# Side-Chain Substitutions in a Nanobody Designed Against a Carboxylesterase

The target was pimeloyl-ACP methyl ester carboxylesterase from Armatimonas.

Target sequence: MKSLILLPGMNGKTSLYARVRPHFPELITPEWIEPEVNEPLVDYARRFAETLRPQITEPCMLGGTSFGGMVAHELAAALGLGSCLLISTVRTPAELPPDWQALRHLTVAGEEALWGQPRFKTRFLCWAAWATLTWELSDGAAAVETRLLHGDLDRTFPLECVQPDQVVVGGGHVLPMTHPEAVVAFISQSRFPSLEA

Starting nanobody, numbered sequentially along the chain: DVQLVESGGGVVQPGGSLRLSCVASGYDIDFLSSGWYRQAPGKEREKVAHIFPGFFASYADSAKGRFTISRDESKNTVYLQMNSLRPEDTAAYYCRADLDNTDTPYWGQGTLVTVSS

This is the structural model for those sequences.
């Protein structure tokens, strides 16, 4: 029938969607696969698509939160899906906040430049930060129709950096945990495009 | 619903080190925006370090280069590693957390750090 795939954030914890899951029996929350060394985000998304392809039943809806939104955007292109649901994320690298932009000079030597930073406890986090900072939106992803749900109090990706289709007043960076009904409504509205105003 | 318990304070000589711990309950620390504040006698409470969901950390100028904030998800704990301590670091240190908005911050009871020569 229909598949719904929602990708987690950098921490990989699919419990992010625990309060959303009861509303969507078809929900699949994949775990991250191990990245190759210095694998660009676009290449990772294409390789990830091949692991997910057997689980997809069309029509399929794909989305993600935060880092998962960036990967979902490129993944939609790799899977040939025309649309993608974005939650608490940026649509393009240009929308990354100035603090992120300032870190780009550290990426020239690869993900190793981030090893030894105390806040990146795992190799996956070092890679994900590097992949985010070196991300260039693919031509395929640029053609994907995106809808963005964003909180006005998100301190990771401030509202001024992004152009959301829907804003959650009082919402922060982890909307699926704090505002599950807004996320459920957002997903449900997107499943029935004929109900758009 | 978030409860925060600090520990690791004490008396230390100048140049010494301490590691403060803040154990959270009621919510997974990896989804919290959390940090450390301090209040010296007669002064206002001030930010020391803050860590957001993901990997960004922010430090007060007085803490940069000496203090490091980190998380351990297996223990649901936020740490503040304080090195090269000075007498002006003497304060009550408070853990703060929120669900990534400022309307509902949670605070611990505090842990006292005394740096004396």
């Amino acid at each position: 029938m229909k598949s719904l795939i929602l990708l987690p954030g950098m921490n990989g914890k699919t419990s992010l969607y625990a309060r959303v899951r009861p509303h969507f029996p078809e929900l699949i929350t994949p775990e991250w696969i191990e990245p190759e060394v210095n694998e660009p985000l676009v290449d990772y998304a294409r390789r990830f698509a091949e692991t997910l392809r057997p689980q997809i039943t069309e029509p399929c809806m794909l989305g993600g939160t935060s880092f998962g939104g960036m990967v979902a955007h490129e993944l939609a292109a790799a899977l040939g899906l025309g649309s993608c649901l974005l939650i608490s994320t940026v649509r393009t690298p240009a929308e990354l906040p100035p603090d992120w932009q300032a870190l780009r000079h550290l990426t020239v030597a690869g993900e190793e430049a981030l090893w030894g930073q105390p806040r990146f406890k795992t190799r996956f986090l070092c890679w994900a930060a590097w992949a985010t900072l070196t991300w260039e939106l693919s031509d395929g992803a640029a053609a994907v129709e995106t809808r963005l749900l964003h909180g006005d109090l998100d301190r990771t990706f401030p509202l001024e950096c992004v152009q959301p289709d829907q804003v959650v007043v009082g919402g922060g960076h982890v909307l699926p945990m704090t505002h599950p009904e807004a996320v459920v409504a957002f997903i449900s509205q997107s499943r029935f495009p004929s109900l758009e105003a | 619903d978030v409860q925060l318990v600090e520990s690791g304070g004490g008396v230390v000589q100048p140049g010494g080190s301490l590691r403060l711990s803040c154990v959270a309950s009621g919510y997974d620390i990896d989804f919290l925006s959390s940090g450390w504040y301090r209040q010296a006698p007669g002064k206002e409470r001030e930010k020391v370090a803050h860590i957001f969901p993901g990997f960004f950390a922010s430090y007060a100028d007085s803490a940069k280069g000496r203090f490091t904030i980190s998380r351990d998800e297996s223990k649901n704990t936020v740490y503040l590693q304080m090195n090269s301590l000075r007498p002006e670091d003497t304060a009550a240190y408070y853990c703060r957390a929120d669900l990534d908005n400022t309307d509902t911050p949670y605070w611990g009871q505090g842990t006292l750090v005394t740096v004396s020569s």

Every structure described here, and every gain, loss or lack of change in binding, is a computational estimate, not a measurement.

## F31V/D100T

F31V/D100T was predicted to render the binder far less potent than the starting design, which remained the incumbent. In CDR1, Phe31 had rested against target Lys13, Leu16 and Met177. In CDR3, Asp100 had formed a salt bridge with target Arg155 and a hydrogen bond to the His173 backbone. The variant could not be placed reliably, so the loss could not be divided between the missing ring and the missing charge.

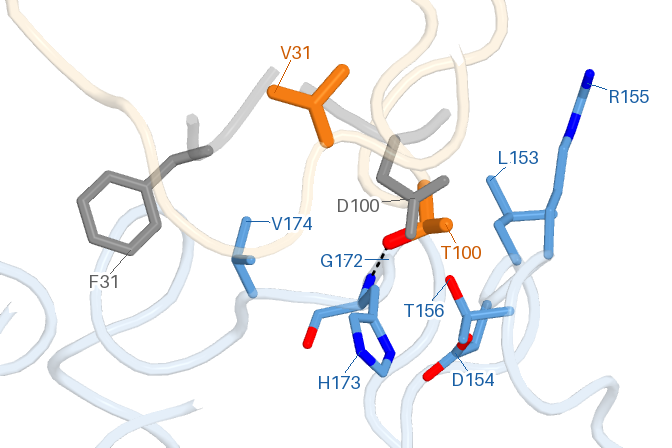
F31V/D100T near target Asp154, Arg155 and His173, with old side chains gray, new ones orange and target residues blue. In every panel, a dashed line is a polar contact in that particular model; the text counts only contacts that most of the models share.

## D100R

When the binder was modified through D100R, its predicted affinity fell. No dependable complex emerged. Replacing a carboxylate with a long, positive side chain may have introduced repulsion from target Arg155, despite the nearby acidic Asp154.

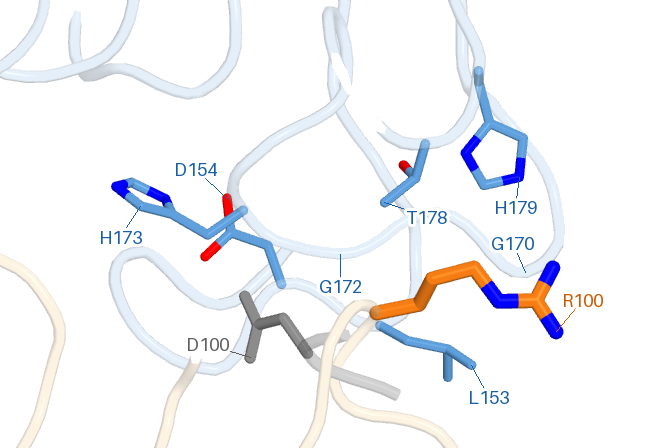
D100R near target Asp154, Gly172 and His173.

## A57F/T102S

Evaluation of A57F/T102S suggested essentially unchanged binding. In CDR2, Phe57 lay against target Arg119, which alanine had only grazed. In CDR3, position 102 exchanged a marginal contact with target Arg155 for one with Leu153, while binder Asn101 lost its hydrogen bond to the target's Gly170 backbone. The pair was not kept.

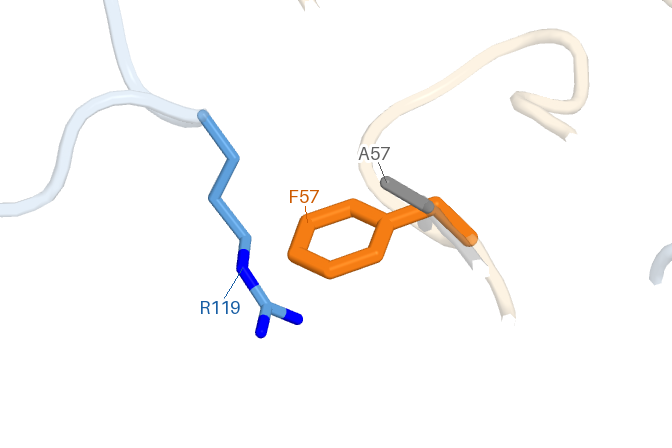
A57F beside target Arg119.

## D98N

D98N was predicted to leave the binder about as potent as the incumbent. The neutral amide gave up this CDR3 position's salt bridge to target Arg155 and found no lasting partner. However, binder Arg96 no longer sat near that same arginine, and the relief of repulsion may have offset the loss. Asp98 stayed.

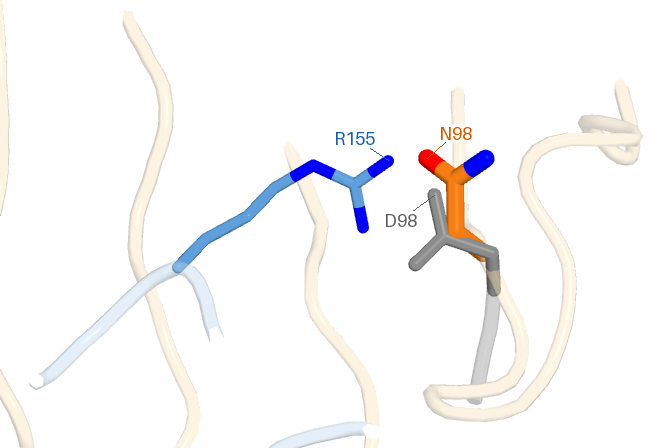
D98N beside target Arg155.

## F56L

With F56L, computed affinity held roughly steady. Phe56, in CDR2, had packed against the target's helical Asp99 and Trp100, whereas the smaller leucine only brushed Trp100 and Arg119. Binder Asp100 also lost its salt bridge to target Arg155 and gained a hydrogen bond to Thr178. Neither the ring nor that bridge appeared indispensable, but leucine was not adopted.

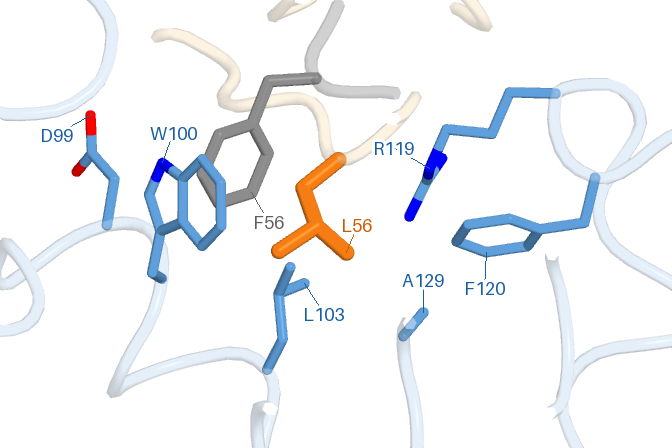
F56L near target Asp99, Trp100 and Arg119.

## D28E

Modelling D28E suggested little change in binding. The longer CDR1 acid preserved the salt bridge to target Lys13, packed against that lysine and reached Ser15 with a hydrogen bond. Either acid apparently suited the site, and Asp28 was retained.

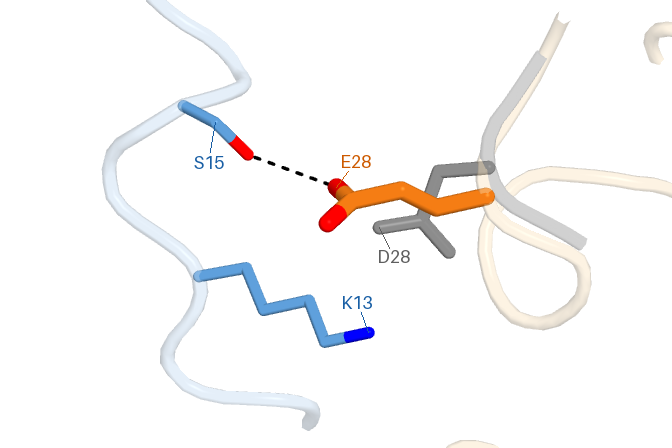
D28E beside target Lys13 and Ser15.

## A57T/D100E

A57T/D100E was expected to make the binder about equally potent. Thr57 offered a hydroxyl and hydrogen-bonded to target Arg119. Glu100 traded aspartate's contacts, including the salt bridge, for a main-chain hydrogen bond with target Gly172. The effects may have cancelled or each been small, and the incumbent stood.

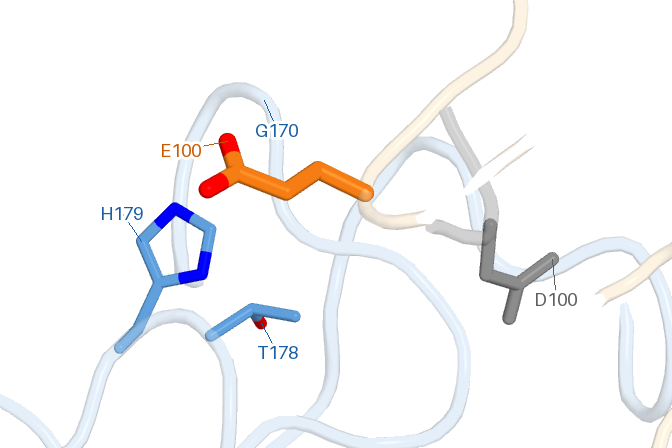
D100E near target Gly170, Thr178 and His179, with the old binder laid onto the new pose.

## D100K

On substitution with D100K, predicted affinity fell sharply, and the binder had no trustworthy placement. Lysine thus echoed arginine. Since the salt bridge had been lost elsewhere without penalty, introducing a positive charge near target Arg155 seemed the likelier cause.

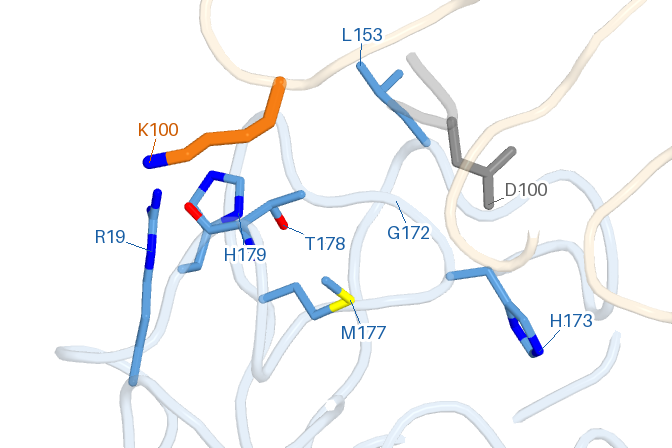
D100K near target Gly172, His173 and Thr178, with the variant laid onto the earlier design's pose.

## F52Y

Calculations on F52Y suggested better binding, and this design became the incumbent. The CDR2 ring packed against target Arg155 before and after, an arrangement well suited to arginine's flat, charged group. The hydroxyl made no identified new bond, and binder Asn101 lost its bond to target Gly170, so the contacts did not explain the gain.

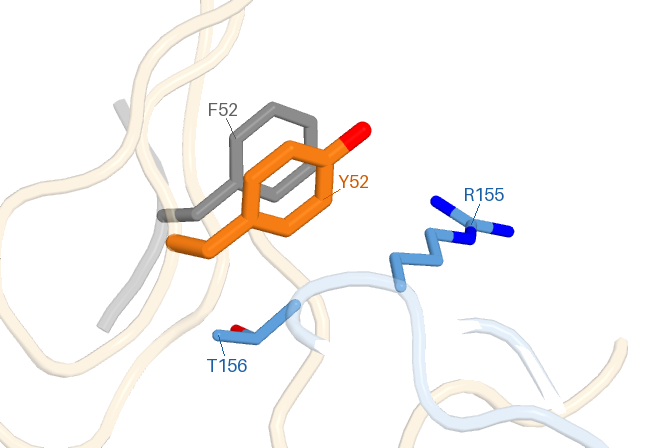
F52Y beside target Arg155 and Thr156.

## D100E

D100E alone was predicted to leave potency much like that of the new incumbent. In that complex, Asp100 had merely rested against target Thr178; glutamate instead met Gly172 and hydrogen-bonded to the His173 backbone. The position seemed to tolerate either acid in more than one arrangement. Aspartate stayed.

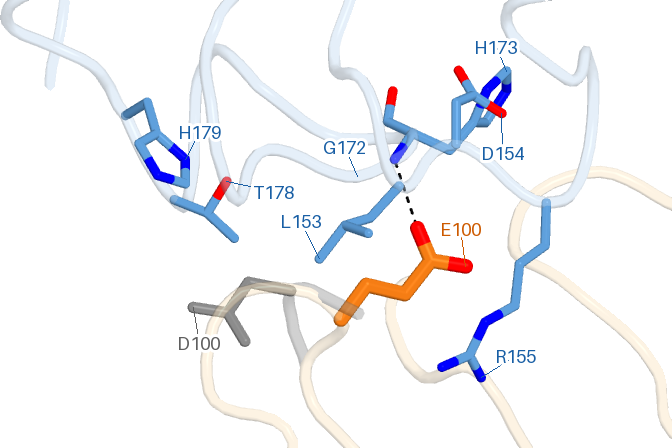
D100E near target Gly172, His173 and Thr178.

## Y52V/F55R

When Y52V/F55R was introduced, computed affinity dropped, and no convincing complex was found. Both CDR2 substitutions removed aromatic rings: Tyr52 had lain against target Arg155, and Phe55 among Met10, Trp100, Phe120 and Ala129. A charge would plausibly fit that nonpolar cluster poorly, although neither substitution was tested alone.

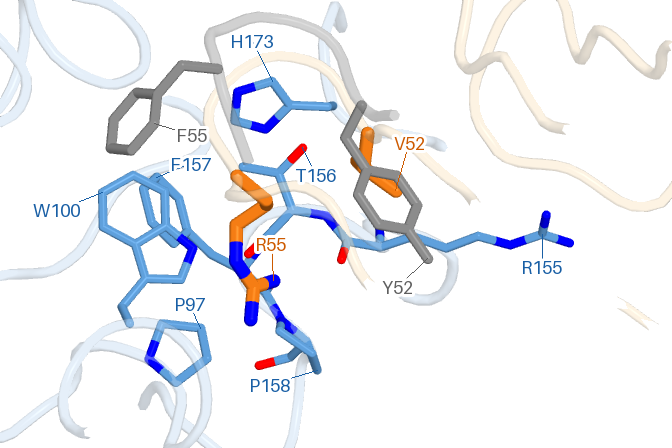
Y52V/F55R near target Trp100, Arg155 and His173, with the variant laid onto the earlier design's pose.

## A57T/T102P

Evaluation of A57T/T102P suggested better binding, and both substitutions were carried forward. Thr57, like alanine, only skimmed target Arg119. Pro102 kept a faint contact with target Leu153 and added another with Arg155. Proline may have stiffened CDR3 usefully, but these light contacts explained little, and neither substitution could be credited separately.

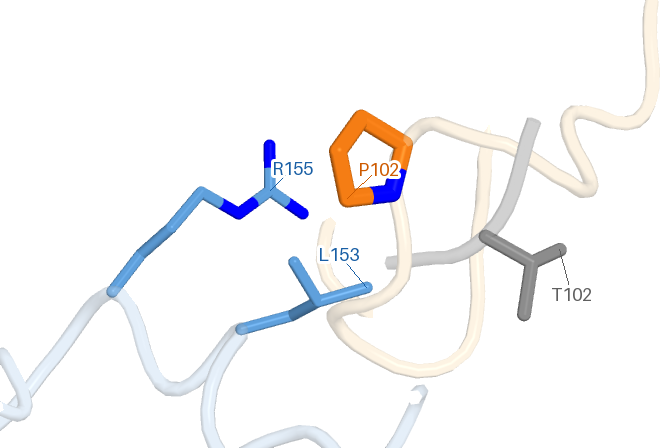
T102P near target Leu153 and Arg155, with the old binder laid onto the new pose.

## P105I

P105I was predicted to render the binder far more potent, making this design the incumbent. Neither residue at this CDR3 position made sustained contact with the target. Binder Phe56, however, now reached target Leu103. The effect was presumably indirect, perhaps through a change in loop shape once proline's backbone constraint was lifted.

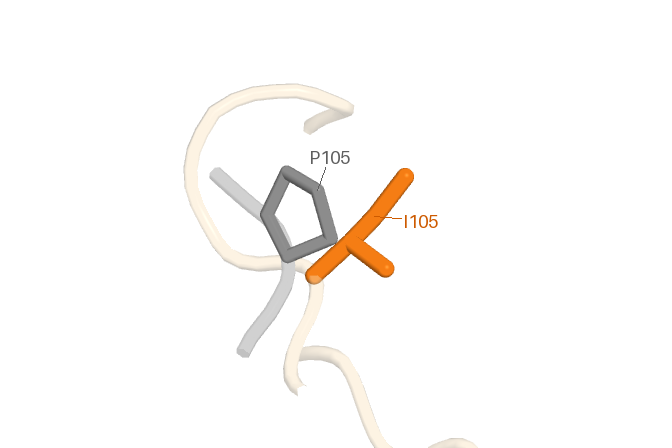
P105I, with no target residue close enough to be drawn.

## D28Y/P53S

With D28Y/P53S, predicted affinity fell steeply. Tyr28 lost the salt bridge to target Lys13 and scarcely reached Ser15. In CDR2, Pro53 had packed against target His173, whereas serine only grazed it and Thr156. Binder Ser33 also lost its hydrogen bond to target Arg155. Either substitution could have been responsible, and both were discarded.

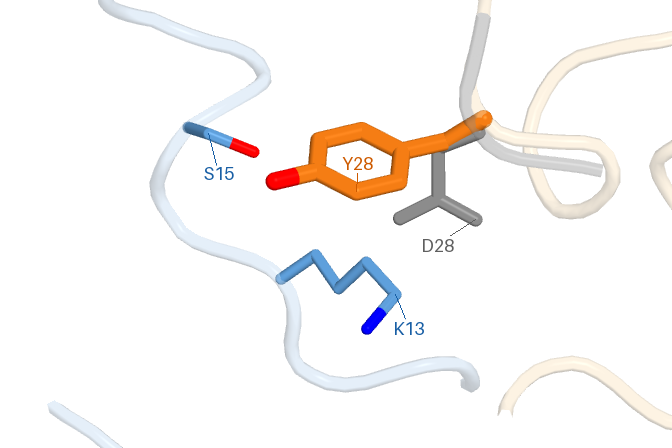
D28Y beside target Lys13 and Ser15.

## D28W/F31Y

Modelling D28W/F31Y suggested much poorer binding, and the incumbent stood. Uncharged Trp28 made only glancing contact with target Lys13. Tyr31 stayed against target Leu16, Val174 and Met177, but exchanged packing on Asn11 and Lys13 for hydrogen bonds to the Lys13 and Leu16 backbone. Loss of the acid at position 28 was common to this design and the last, making it a plausible but unproven cause.

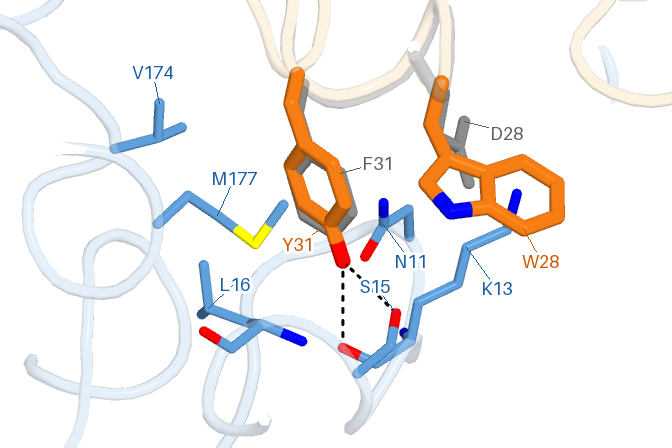
D28W/F31Y near target Lys13, Ser15, Leu16, Val174 and Met177.

## F56M

F56M was expected to make the binder more potent, and it entered the incumbent. Methionine met the same target residues as phenylalanine: Asp99, Trp100 and Leu103. Its flexible, unbranched chain may have fitted this helical surface more closely, whereas the shorter leucine, in an earlier background, had made only light contact.

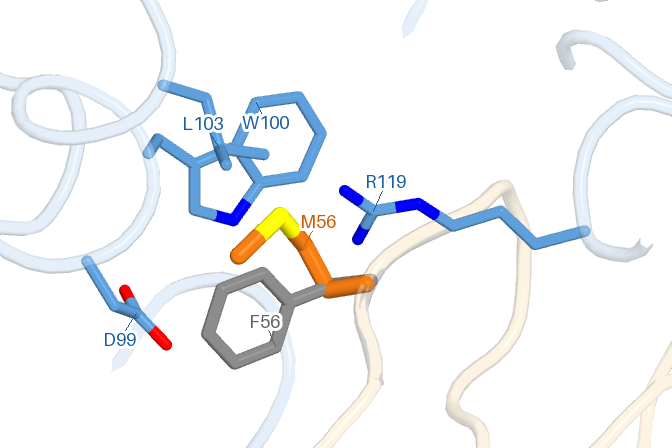
F56M near target Asp99, Trp100 and Leu103.

## Y52F

When Y52F restored the original residue, computed affinity held about steady. Both rings packed against target Arg155, so the hydroxyl's earlier advantage appeared to depend on the background, or to be less secure than it had seemed. Tyr52 remained.

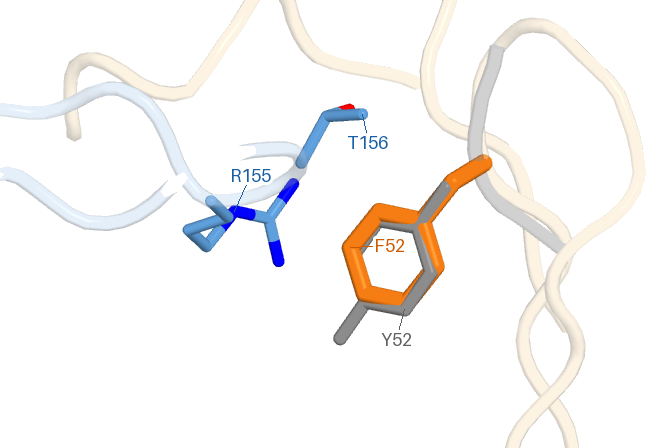
Y52F beside target Arg155 and Thr156.

## D100E/N101Y

Calculations on D100E/N101Y suggested poorer binding. Glu100 preserved the incumbent's salt bridge to target Arg155 and its hydrogen bonds to the Arg155 and His173 backbone, though it lost contact with Gly172. Asn101 had touched target Leu153 and bonded to the Gly170 backbone; the bulkier tyrosine lay against Thr178 and His179 instead. Because D100E alone had been neutral earlier, tyrosine was the likelier liability. Neither was kept.

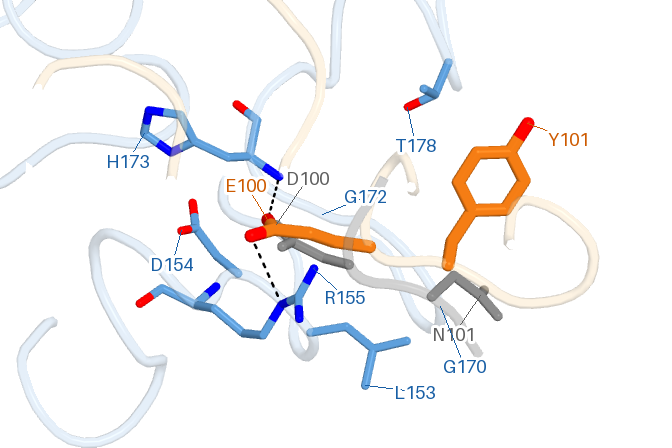
D100E/N101Y near target Leu153, Arg155, Gly170, His173 and Thr178.

## The Final Design and the Target's Preferences

The best design carried F52Y/F56M/A57T/T102P/P105I. It was predicted to bind far better than the starting nanobody, with a confidently modelled interface.

Final sequence: DVQLVESGGGVVQPGGSLRLSCVASGYDIDFLSSGWYRQAPGKEREKVAHIYPGFMTSYADSAKGRFTISRDESKNTVYLQMNSLRPEDTAAYYCRADLDNPDTIYWGQGTLVTVSS

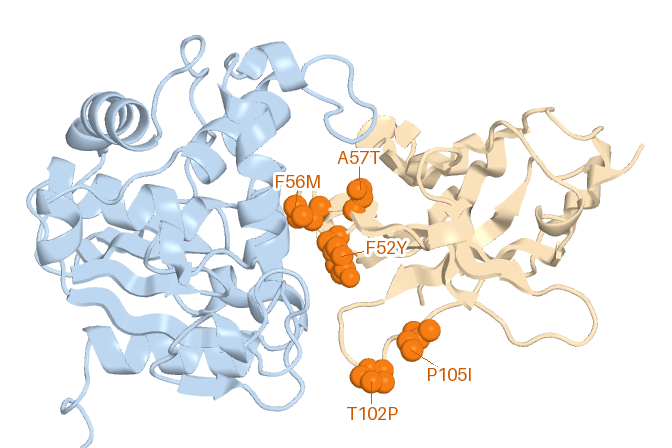
The final complex, with the target pale blue, the binder pale orange and side chains that differ from the start as orange spheres.

In CDR1, the predictions favored an acid at position 28 facing target Lys13, which binder Asp30 also engaged, and retention of Phe31 against target Leu16, Val174 and Met177. In CDR2, they favored either tyrosine or phenylalanine at 52 against target Arg155, Pro53 against His173, and nonpolar side chains around Trp100 and Leu103: phenylalanine at 55 and methionine at 56. Support for Phe31, Pro53 and Phe55 came only from contacts and paired substitutions. In the framework, Thr68 and Ser70 met target Pro118 and Asp72 paired with Lys121, but none was varied.

In CDR3, the predictions favored an acid at 100 near target Arg155 and the compact asparagine at 101, while Asp98 could lose its charge. They also favored Ile105, away from the interface, and Pro102 together with CDR2's Thr57. They argued most directly against a positive charge at 100, and more tentatively against aromatic residues at 28 or 101 and the removal of rings from 31, 52 or 55.